Side-chain replacements in a minibinder against a Sphingomonas UDP-glucose/GDP-mannose dehydrogenase family protein

Target sequence: MNDGMAKWVAKDVHDWHKTGAGRILVLGLAFKQDVPDLRNSKIADLIAAFRNLGHQVDVHDPIVSPAEALREHGLEMILAPSDTYDLIVLAVPHRELLREFGRFAKLLATGGSIVDLKNALATSGQTPAGVKLWTM

Starting 80-residue binder: MDEEFRKEVRRKLLKAVEEALELAKKKKDPKFGKKIAANFARQFKRQLGLRKAYEEFKKMIDEGKSPEEILKAMIEYLKQ

The two are predicted to dock like this:
């Protein structure tokens, strides 16, 4: 995902969801699935694009150090999501995130939607029933 | 469950603060260290509900204590 694609994705998701600005949980910040490397990750650009549209964005990546996320991208991460979210974005589908996805899905507000950037939920047989799904 | 969830968050926070301390020792960047300490202080309140601990760490930050000293205090707190 390059910078232009991040802005496009954020706008398309925002317009598709139609409820205006809200709370977003972004799952995954690393450049590549299952690799704790933040260099060249464009997920930071996606987060910025969502924030520019007025969303409050929380970021969680269980294999990335919070100190490294702050150093590399100026991003504060959360260690264990527990708030309610209007959108949950599976940006980098680490195995740990897929294993716990059922718990994250329970954090959706009524009428909340899921964004699956890499179509990983279908590939793993975890597509949630009864929830709107955006995928690339 | 709530108690197991809190134990898991506490363990993750301890690991994260320990990693941050090692980074702070290596980088010797006080401005960045202050941002790290502030971020972790907020996590005590937001993730663990530890408001008194948050206030104590925030006070240390506002008093200009070194990032290393603050991170060490957090580690001591989490190991109790």
């Amino acid at each position: 995902m390059n910078d232009g694609m991040a802005k496009w994705v954020a706008k398309d998701v925002h317009d598709w969801h139609k409820t205006g600005a809200g709370r977003i949980l972004v799952l995954g910040l690393a450049f590549k699935q299952d690799v704790p490397d933040l260099r060249n990750s464009k997920i930071a650009d996606l987060i910025a694009a969502f924030r520019n549209l007025g969303h409050q964005v929380d970021v969680h990546d269980p294999i990335v150090s919070p100190a490294e996320a702050l150093r590399e991208h100026g991003l504060e991460m959360i260690l264990a999501p527990s708030d309610t979210y209007d959108l949950i974005v599976l940006a980098v589908p680490h195995r740990e995130l897929l294993r716990e996805f059922g718990r994250f899905a329970k954090l959706l507000a009524t009428g909340g939607s899921i964004v699956d950037l890499k179509n990983a939920l279908a590939t793993s047989g975890q597509t949630p029933a009864g929830v709107k799904l955006w995928t690339m | 469950m709530d108690e197991e969830f809190r134990k898991e968050v506490r363990r993750k926070l301890l690991k994260a603060v320990e990693e941050a301390l090692e980074l702070a020792k290596k980088k010797k960047d006080p401005k960045f260290g202050k941002k790290i300490a502030a971020n972790f202080a907020r996590q005590f309140k937001r993730q663990l509900g530890l408001r008194k601990a948050y206030e104590e760490f925030k006070k240390m930050i506002d008093e200009g204590k070194s990032p290393e000293e603050i991170l060490k205090a957090m580690i001591e707190y989490l190991k109790q």

All structures and effects on binding described here came from computation rather than measurement.

(1) The replacement p.Ala16Ile altered a first-helix alanine that lay against target Pro66. Predicted affinity was lower than for the starting design, which remained the running best. The isoleucine kept Pro66 and also reached target Leu79, so the contacts did not explain the decline.

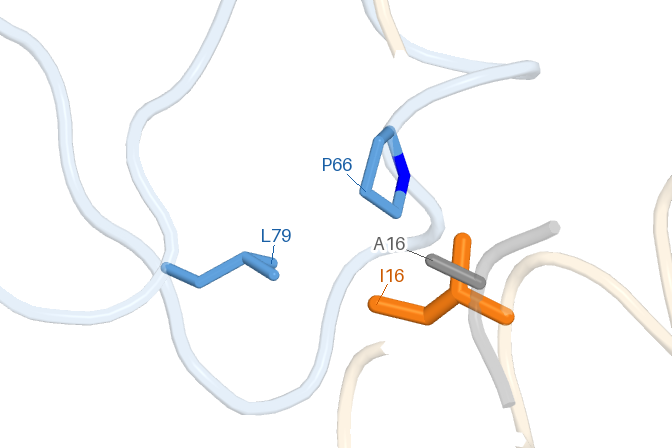
Binder p.Ala16Ile with target Pro66 and Leu79, showing the old side chain in gray, the new one in orange and target residues in blue. Dashes in these pictures mark polar contacts in a single prediction; only those that persist from model to model count as bonds in the text.

(2) The mutant p.Phe32Leu/p.Lys35Thr/p.Phe40Tyr/p.Arg46Lys changed the second helix. Phe32 had rested on target Leu70 and Arg71, Lys35 had grazed Leu70, Phe40 had covered Pro66, and Arg46 had formed salt bridges with Asp58 and Asp83 near Arg23. The set was predicted to weaken binding. No reliable binding arrangement emerged, leaving the individual effects unknown.

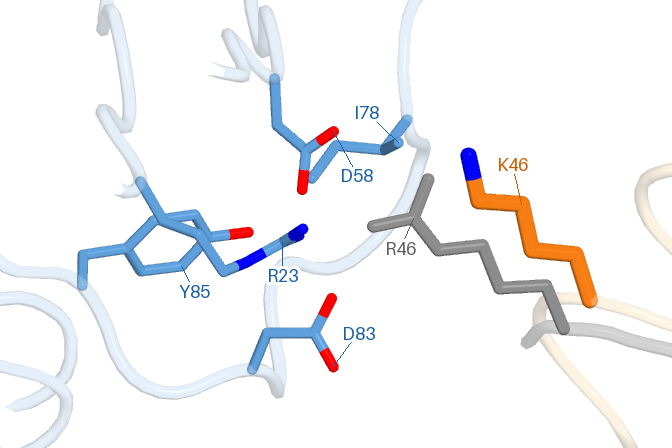
Binder p.Arg46Lys with target Arg23, Asp58, Ile78 and Asp83.

(3) In p.Leu13Arg, a charged residue replaced a leucine lying against target Leu79. Predicted affinity fell. The arginine still touched Leu79 but found no acidic partner, and contacts shifted elsewhere along both helices. A charge was probably poorly accommodated beside this nonpolar side chain.

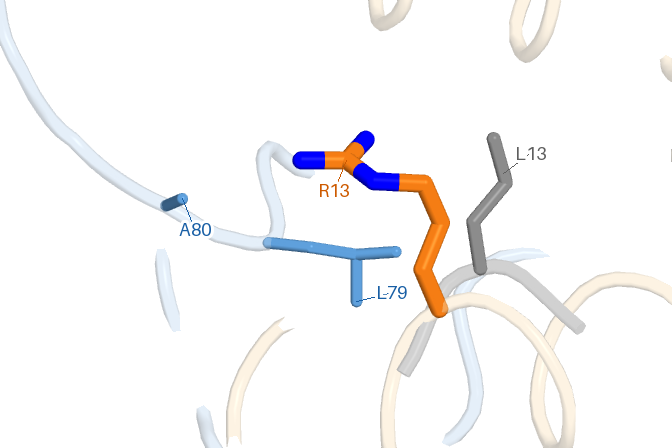
Binder p.Leu13Arg with target Leu79 and Ala80.

(4) Before p.Leu13Val/p.Ala16Met/p.Leu23His/p.Asn39Ser, binder Leu13, Ala16 and Asn39 contacted target Leu79, Pro66 and Glu76, respectively, while Leu23 skimmed Ala67, Glu68 and Arg71. This mutant had lower predicted affinity. Val13 retained Leu79, Met16 extended to it, Ser39 hydrogen-bonded to Glu76, and His23 only brushed Arg71. Enlarging position 16 may again have been costly, although it was not isolated here.

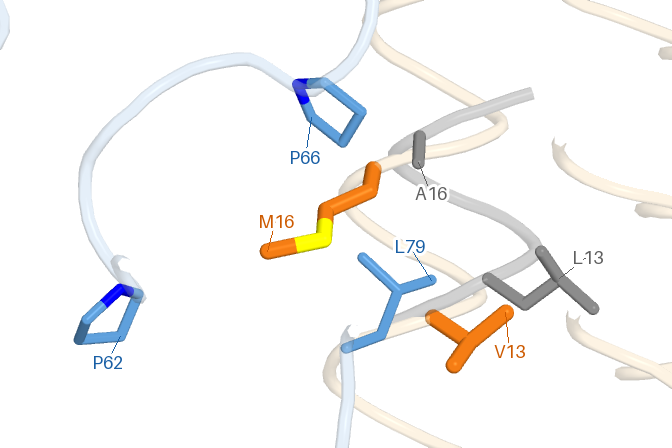
Binder p.Ala16Met/p.Leu13Val with target Pro62, Pro66 and Leu79.

(5) The replacement p.Ile36Trp enlarged a residue facing target Ala67 and was predicted to weaken binding. The tryptophan hydrogen-bonded to the Ala67 backbone and reached target Leu70, but binder Phe32 lost its hold on Leu70. The bulky indole may have displaced its neighbor.

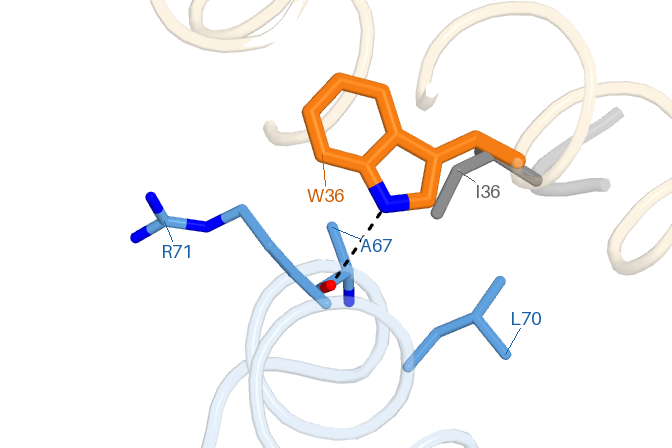
Binder p.Ile36Trp with target Ala67, Leu70 and Arg71.

(6) The mutant p.Lys12Glu/p.Glu19Met/p.Arg46Gln replaced two residues at the margins of target Leu79 and Ser65, along with the arginine paired with target Asp58 and Asp83. Predicted affinity was lower. The binder shifted, with Glu12 meeting target Leu79 and Met19 meeting Ala67, Leu70 and Arg71. Neutral Gln46 formed neither salt bridge, a possible cost that could not be separated from the shift.

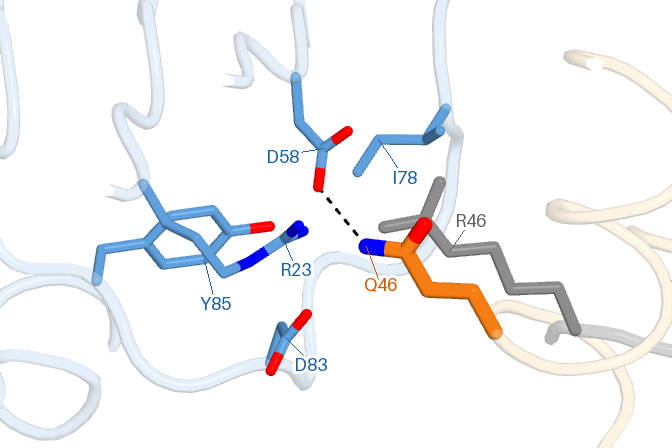
Binder p.Arg46Gln with target Arg23, Asp58, Ile78 and Asp83.

(7) In p.Asn39Tyr, an aromatic ring replaced a second-helix asparagine that touched target Glu76. This was predicted to strengthen binding greatly, and the mutant became the running best. Tyr39 spanned target Pro66 and Glu76 and hydrogen-bonded to the Met77 backbone, taking over contacts from binder Phe40 and Gln43. Tyrosine probably suited the site because it could both cover nonpolar surface and satisfy an exposed backbone group.

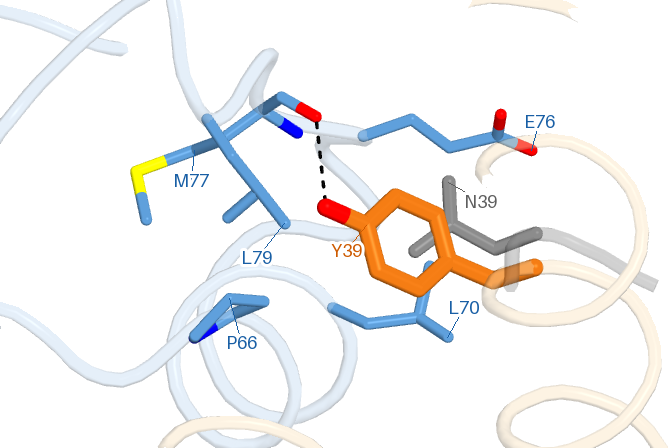
Binder p.Asn39Tyr with target Pro66, Leu70, Glu76 and Met77.

(8) The mutant p.Phe5His/p.Glu19Lys/p.Arg42Ile altered the ring on target Ala80 and Ser82, the glutamate skimming Ser65, and the arginine paired with Glu76. Predicted affinity was much lower than for the running best. His5 and Lys19 made only glancing contacts, Ile42 made no stable one, and binder Gln47 lost its backbone hydrogen bond to target Leu79. Several losses probably added together.

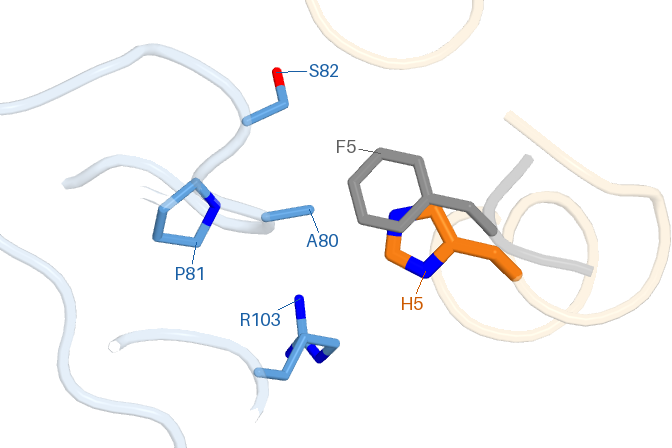
Binder p.Phe5His with target Ala80, Pro81, Ser82 and Arg103.

(9) Before p.Phe5Glu/p.Lys12Arg/p.Phe32Tyr/p.Ile36Met, binder Phe5 lay on target Ala80 and Ser82, Lys12 on Leu79 near Arg103, and Phe32 on Leu70 and Arg71, while Ile36 grazed Ala67 and Leu70. The combination was predicted to weaken binding. Arg12 bonded to the target's Leu79 backbone and Glu100, Tyr32 hydrogen-bonded to the Ala67 backbone, and Met36 lay against Ala67. Glu5 left the interface, so losing that ring may have outweighed the gains.

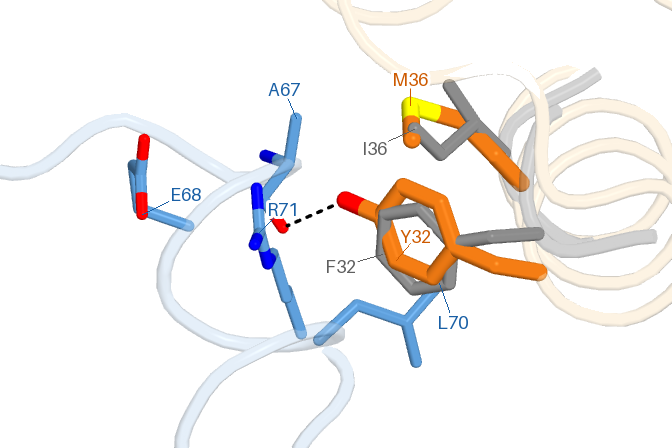
Binder p.Phe32Tyr/p.Ile36Met with target Ala67, Glu68, Leu70 and Arg71.

(10) The replacement p.Arg46Lys kept the positive charge facing target Asp58 and Asp83. Predicted affinity declined. Lysine paired with Asp58 alone, and binder Gln47 lost its packing against target Leu79. Arginine's broader guanidinium group was probably better able to span both carboxylates.

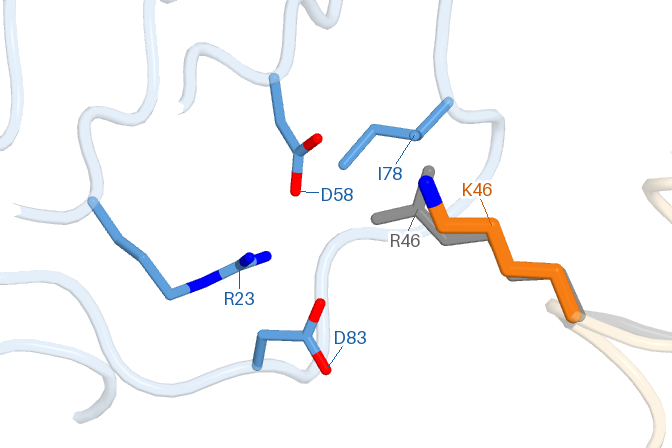
Binder p.Arg46Lys with target Arg23, Asp58 and Asp83.

(11) In p.Arg42Thr, a short, neutral residue replaced the salt-bridge partner of target Glu76. The change was predicted to weaken binding. Threonine made no persistent target contact and nothing else changed, which suggested that the ion pair itself was useful.

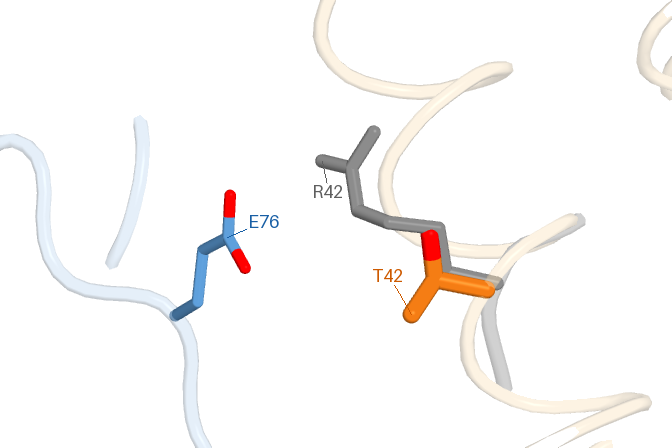
Binder p.Arg42Thr with target Glu76.

(12) The mutant p.Tyr39Leu exchanged the residue contacting target Pro66, Glu76 and the Met77 backbone. Its predicted affinity was lower. Leucine touched target Leu70 and Glu76 but offered no hydrogen bond, and binder Phe40 returned to Pro66. Hydrophobicity alone apparently could not substitute for tyrosine's reach and hydroxyl group.

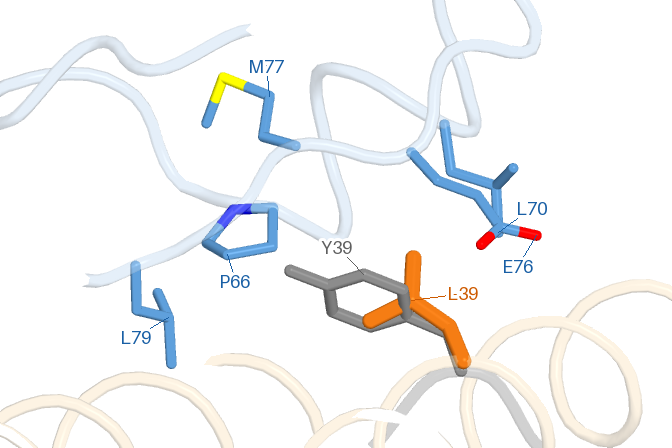
Binder p.Tyr39Leu with target Pro66, Leu70, Glu76 and Met77.

(13) The replacement p.Lys12Arg, now made alone, altered a lysine lying on target Leu79 near the like-charged Arg103. It was predicted to strengthen binding and was carried into the running best. Arg12 still lay on Leu79, hydrogen-bonded to its backbone and paired with target Glu100, while binder Phe5 and Val9 gained contacts. The guanidinium probably helped by serving two partners, implying that the fault in mutant 9 lay among its other replacements.

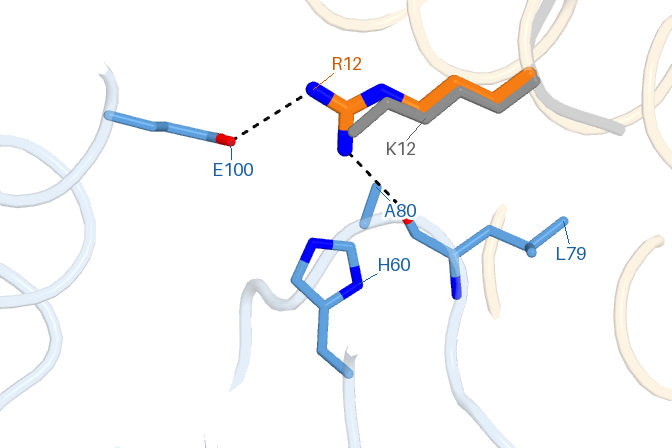
Binder p.Lys12Arg with target Leu79, Ala80 and Glu100.

(14) The mutant p.Leu23Ile/p.Phe32Tyr/p.Ile36Arg/p.Tyr39Lys changed three residues facing the target helix at Ala67, Leu70 and Arg71, plus the tyrosine on Pro66, Glu76 and Met77. Predicted affinity dropped sharply. The binder could not be placed reliably. Removing Tyr39 and bringing two positive charges to a largely nonpolar patch near target Arg71 were plausible causes.

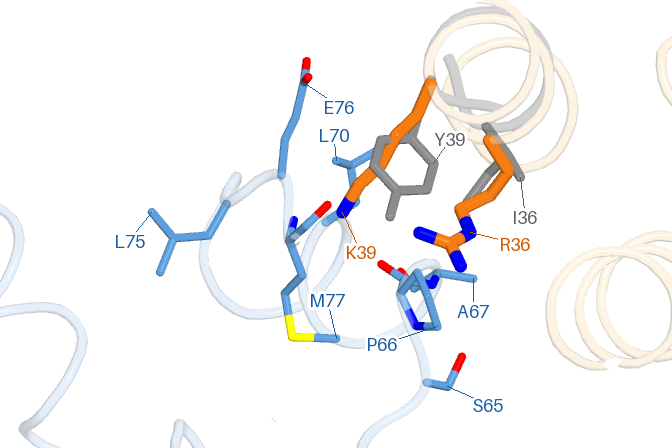
Binder p.Tyr39Lys/p.Ile36Arg, overlaid on the earlier design's pose, with target Pro66, Ala67, Leu70, Glu76 and Met77.

(15) Before p.Phe5Tyr/p.Ala24Val/p.Ile36Leu/p.Gln43Val, binder Phe5 touched target Ala80 and Arg103, Ile36 touched Ala67, Gln43 grazed Met77, and Ala24 had no stable contact. Predicted affinity was higher, and all four entered the running best. Tyr5 added target Ser82, Leu36 added Leu70, and Val43 met Leu79, while Val24 stayed off the interface. Binder Arg12 switched from target Glu100 to Glu96. Broader nonpolar packing probably helped, though no single replacement could be credited.

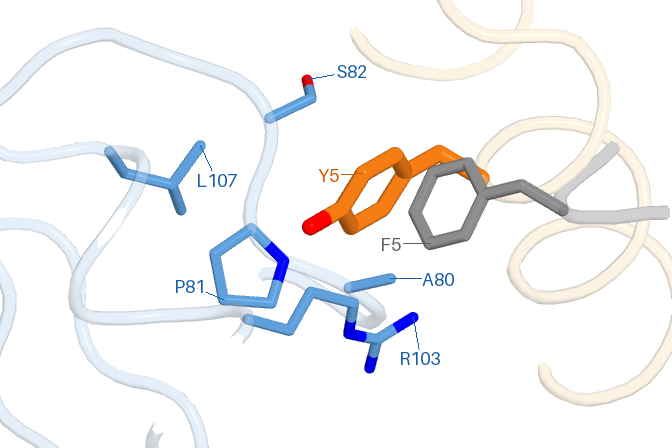
Binder p.Phe5Tyr with target Ala80, Ser82 and Arg103.

(16) The mutant p.Tyr5Ser/p.Glu8Val/p.Arg46Tyr/p.Gln47Met removed the ring on target Ala80, Ser82 and Arg103, the partners of Arg103 and of Asp58 and Asp83, and the glutamine hydrogen-bonded to the Leu79 and Ala80 backbone. It was predicted to weaken binding. Ser5 hydrogen-bonded to target Arg103 and Met47 lay on Leu79 and Ala80, but Val8 and Tyr46 found no lasting partners. The new contacts probably did not compensate for those lost.

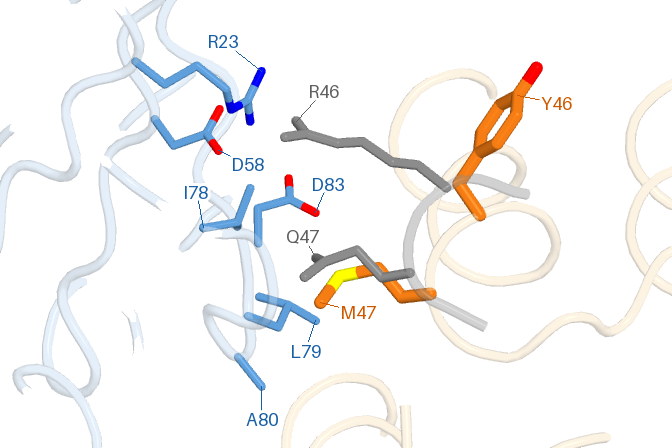
Binder p.Gln47Met/p.Arg46Tyr with target Asp58, Leu79, Ala80 and Asp83.

(17) Before p.Leu13Ala/p.Lys27Leu/p.Phe40Leu, binder Leu13 rested on target Leu79, Lys27 sat near the like-charged Arg71, and Phe40 had no stable target contact. Predicted affinity rose, making this the running best. Leu27 lay against Arg71, Ala13 only brushed Leu79, and Leu40 remained out of contact. Binder Tyr5 and Arg12 bonded to target Glu100, while Arg46 lost Asp58. Exchanging repulsion for packing at position 27 was a plausible but unisolated cause.

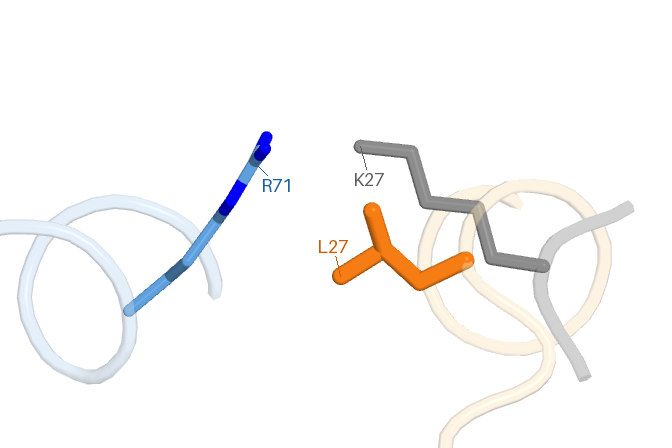
Binder p.Lys27Leu with target Arg71.

(18) In p.Arg12Met/p.Leu23Val/p.Tyr39Asn/p.Gln47Met, the residues at positions 12, 39 and 47 had hydrogen-bonded to the target backbone at Met77, Leu79 or Ala80, and Leu23 had covered Ala67, Glu68 and Arg71. Predicted affinity was far lower. Met12 merely grazed target Leu79, Val23 kept only Ala67, Asn39 kept only Glu76, and Met47 lay on Ile78 and Leu79. Losing these backbone bonds together with the Glu100 salt bridge probably accounted for much of the decline.

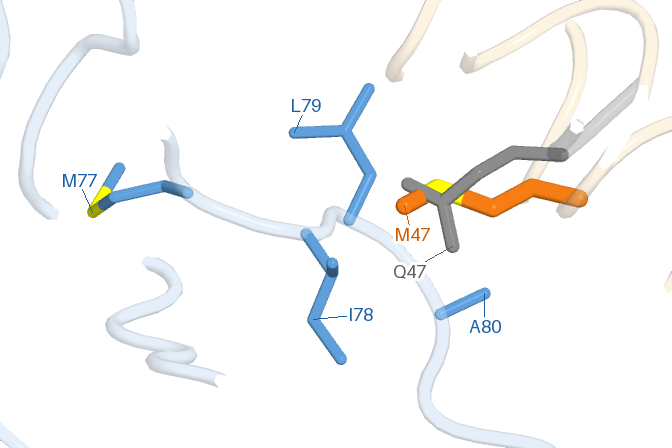
Binder p.Gln47Met with target Ile78, Leu79 and Ala80.

(19) The replacement p.Tyr39Asn restored the starting residue where tyrosine contacted target Pro66, Leu70, Glu76 and the Met77 backbone. It was predicted to weaken binding. Asparagine kept only Glu76, and renewed salt bridges from binder Arg46 to target Asp58 and Asp83 apparently did not compensate. The smaller decline than in mutant 18 suggested that the other replacements there also carried a cost.

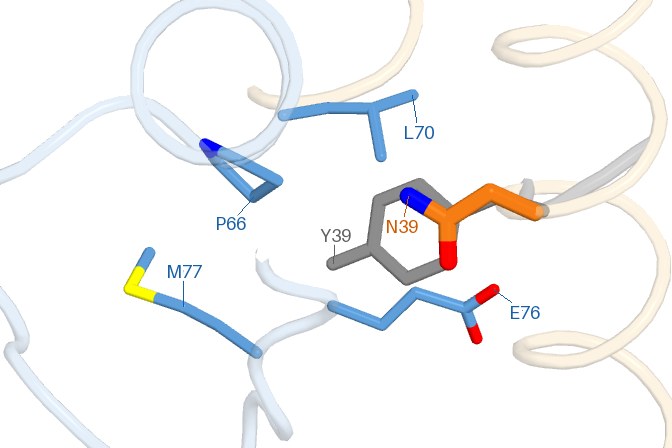
Binder p.Tyr39Asn with target Pro66, Leu70, Glu76 and Met77.

The best design overall was mutant 17, which carried p.Phe5Tyr/p.Lys12Arg/p.Leu13Ala/p.Ala24Val/p.Lys27Leu/p.Ile36Leu/p.Asn39Tyr/p.Phe40Leu/p.Gln43Val. Its interface was modelled with confidence, and its predicted affinity was much higher than that of the starting design.

Final sequence: MDEEYRKEVRRRALKAVEEALELVKKLKDPKFGKKLAAYLARVFKRQLGLRKAYEEFKKMIDEGKSPEEILKAMIEYLKQ

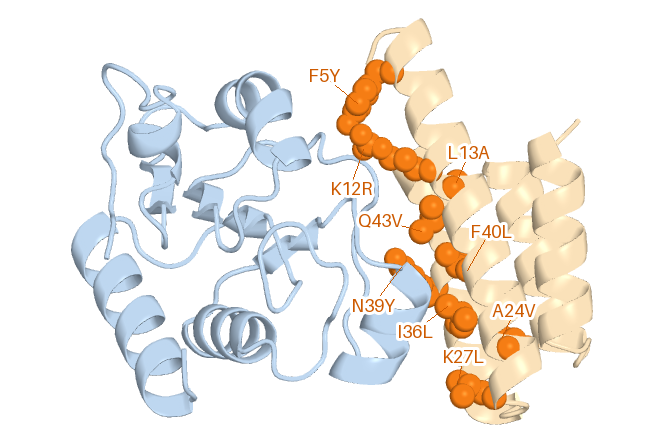
The final complex, with the target in pale blue, the binder in pale orange and side chains differing from the start as orange spheres.

The predictions favored a binder that hydrogen-bonded to the backbone of the target's Glu76–Ala80 loop and covered the nonpolar surface beside it. Single replacements supported tyrosine at binder position 39, reaching target Pro66 and Met77, and arginines at 12 and 42, pairing with target Glu100 and Glu76. Arginine was also preferred to lysine at 46, although its salt bridges were not stable features of the final model. Combined replacements suggested an aromatic ring at binder position 5, glutamine at 47 for the target's Leu79 and Ala80 backbone, and valine at 43 against Leu79. They also pointed to leucines at 23, 27 and 36, with Phe32, over the target helix bearing Ala67, Leu70 and Arg71.

The predictions disfavored enlarging binder Ala16, placing tryptophan at 36 or arginine at 13, and giving up the target backbone hydrogen bonds. Positive charge near target Arg71 also appeared unhelpful, on less direct evidence.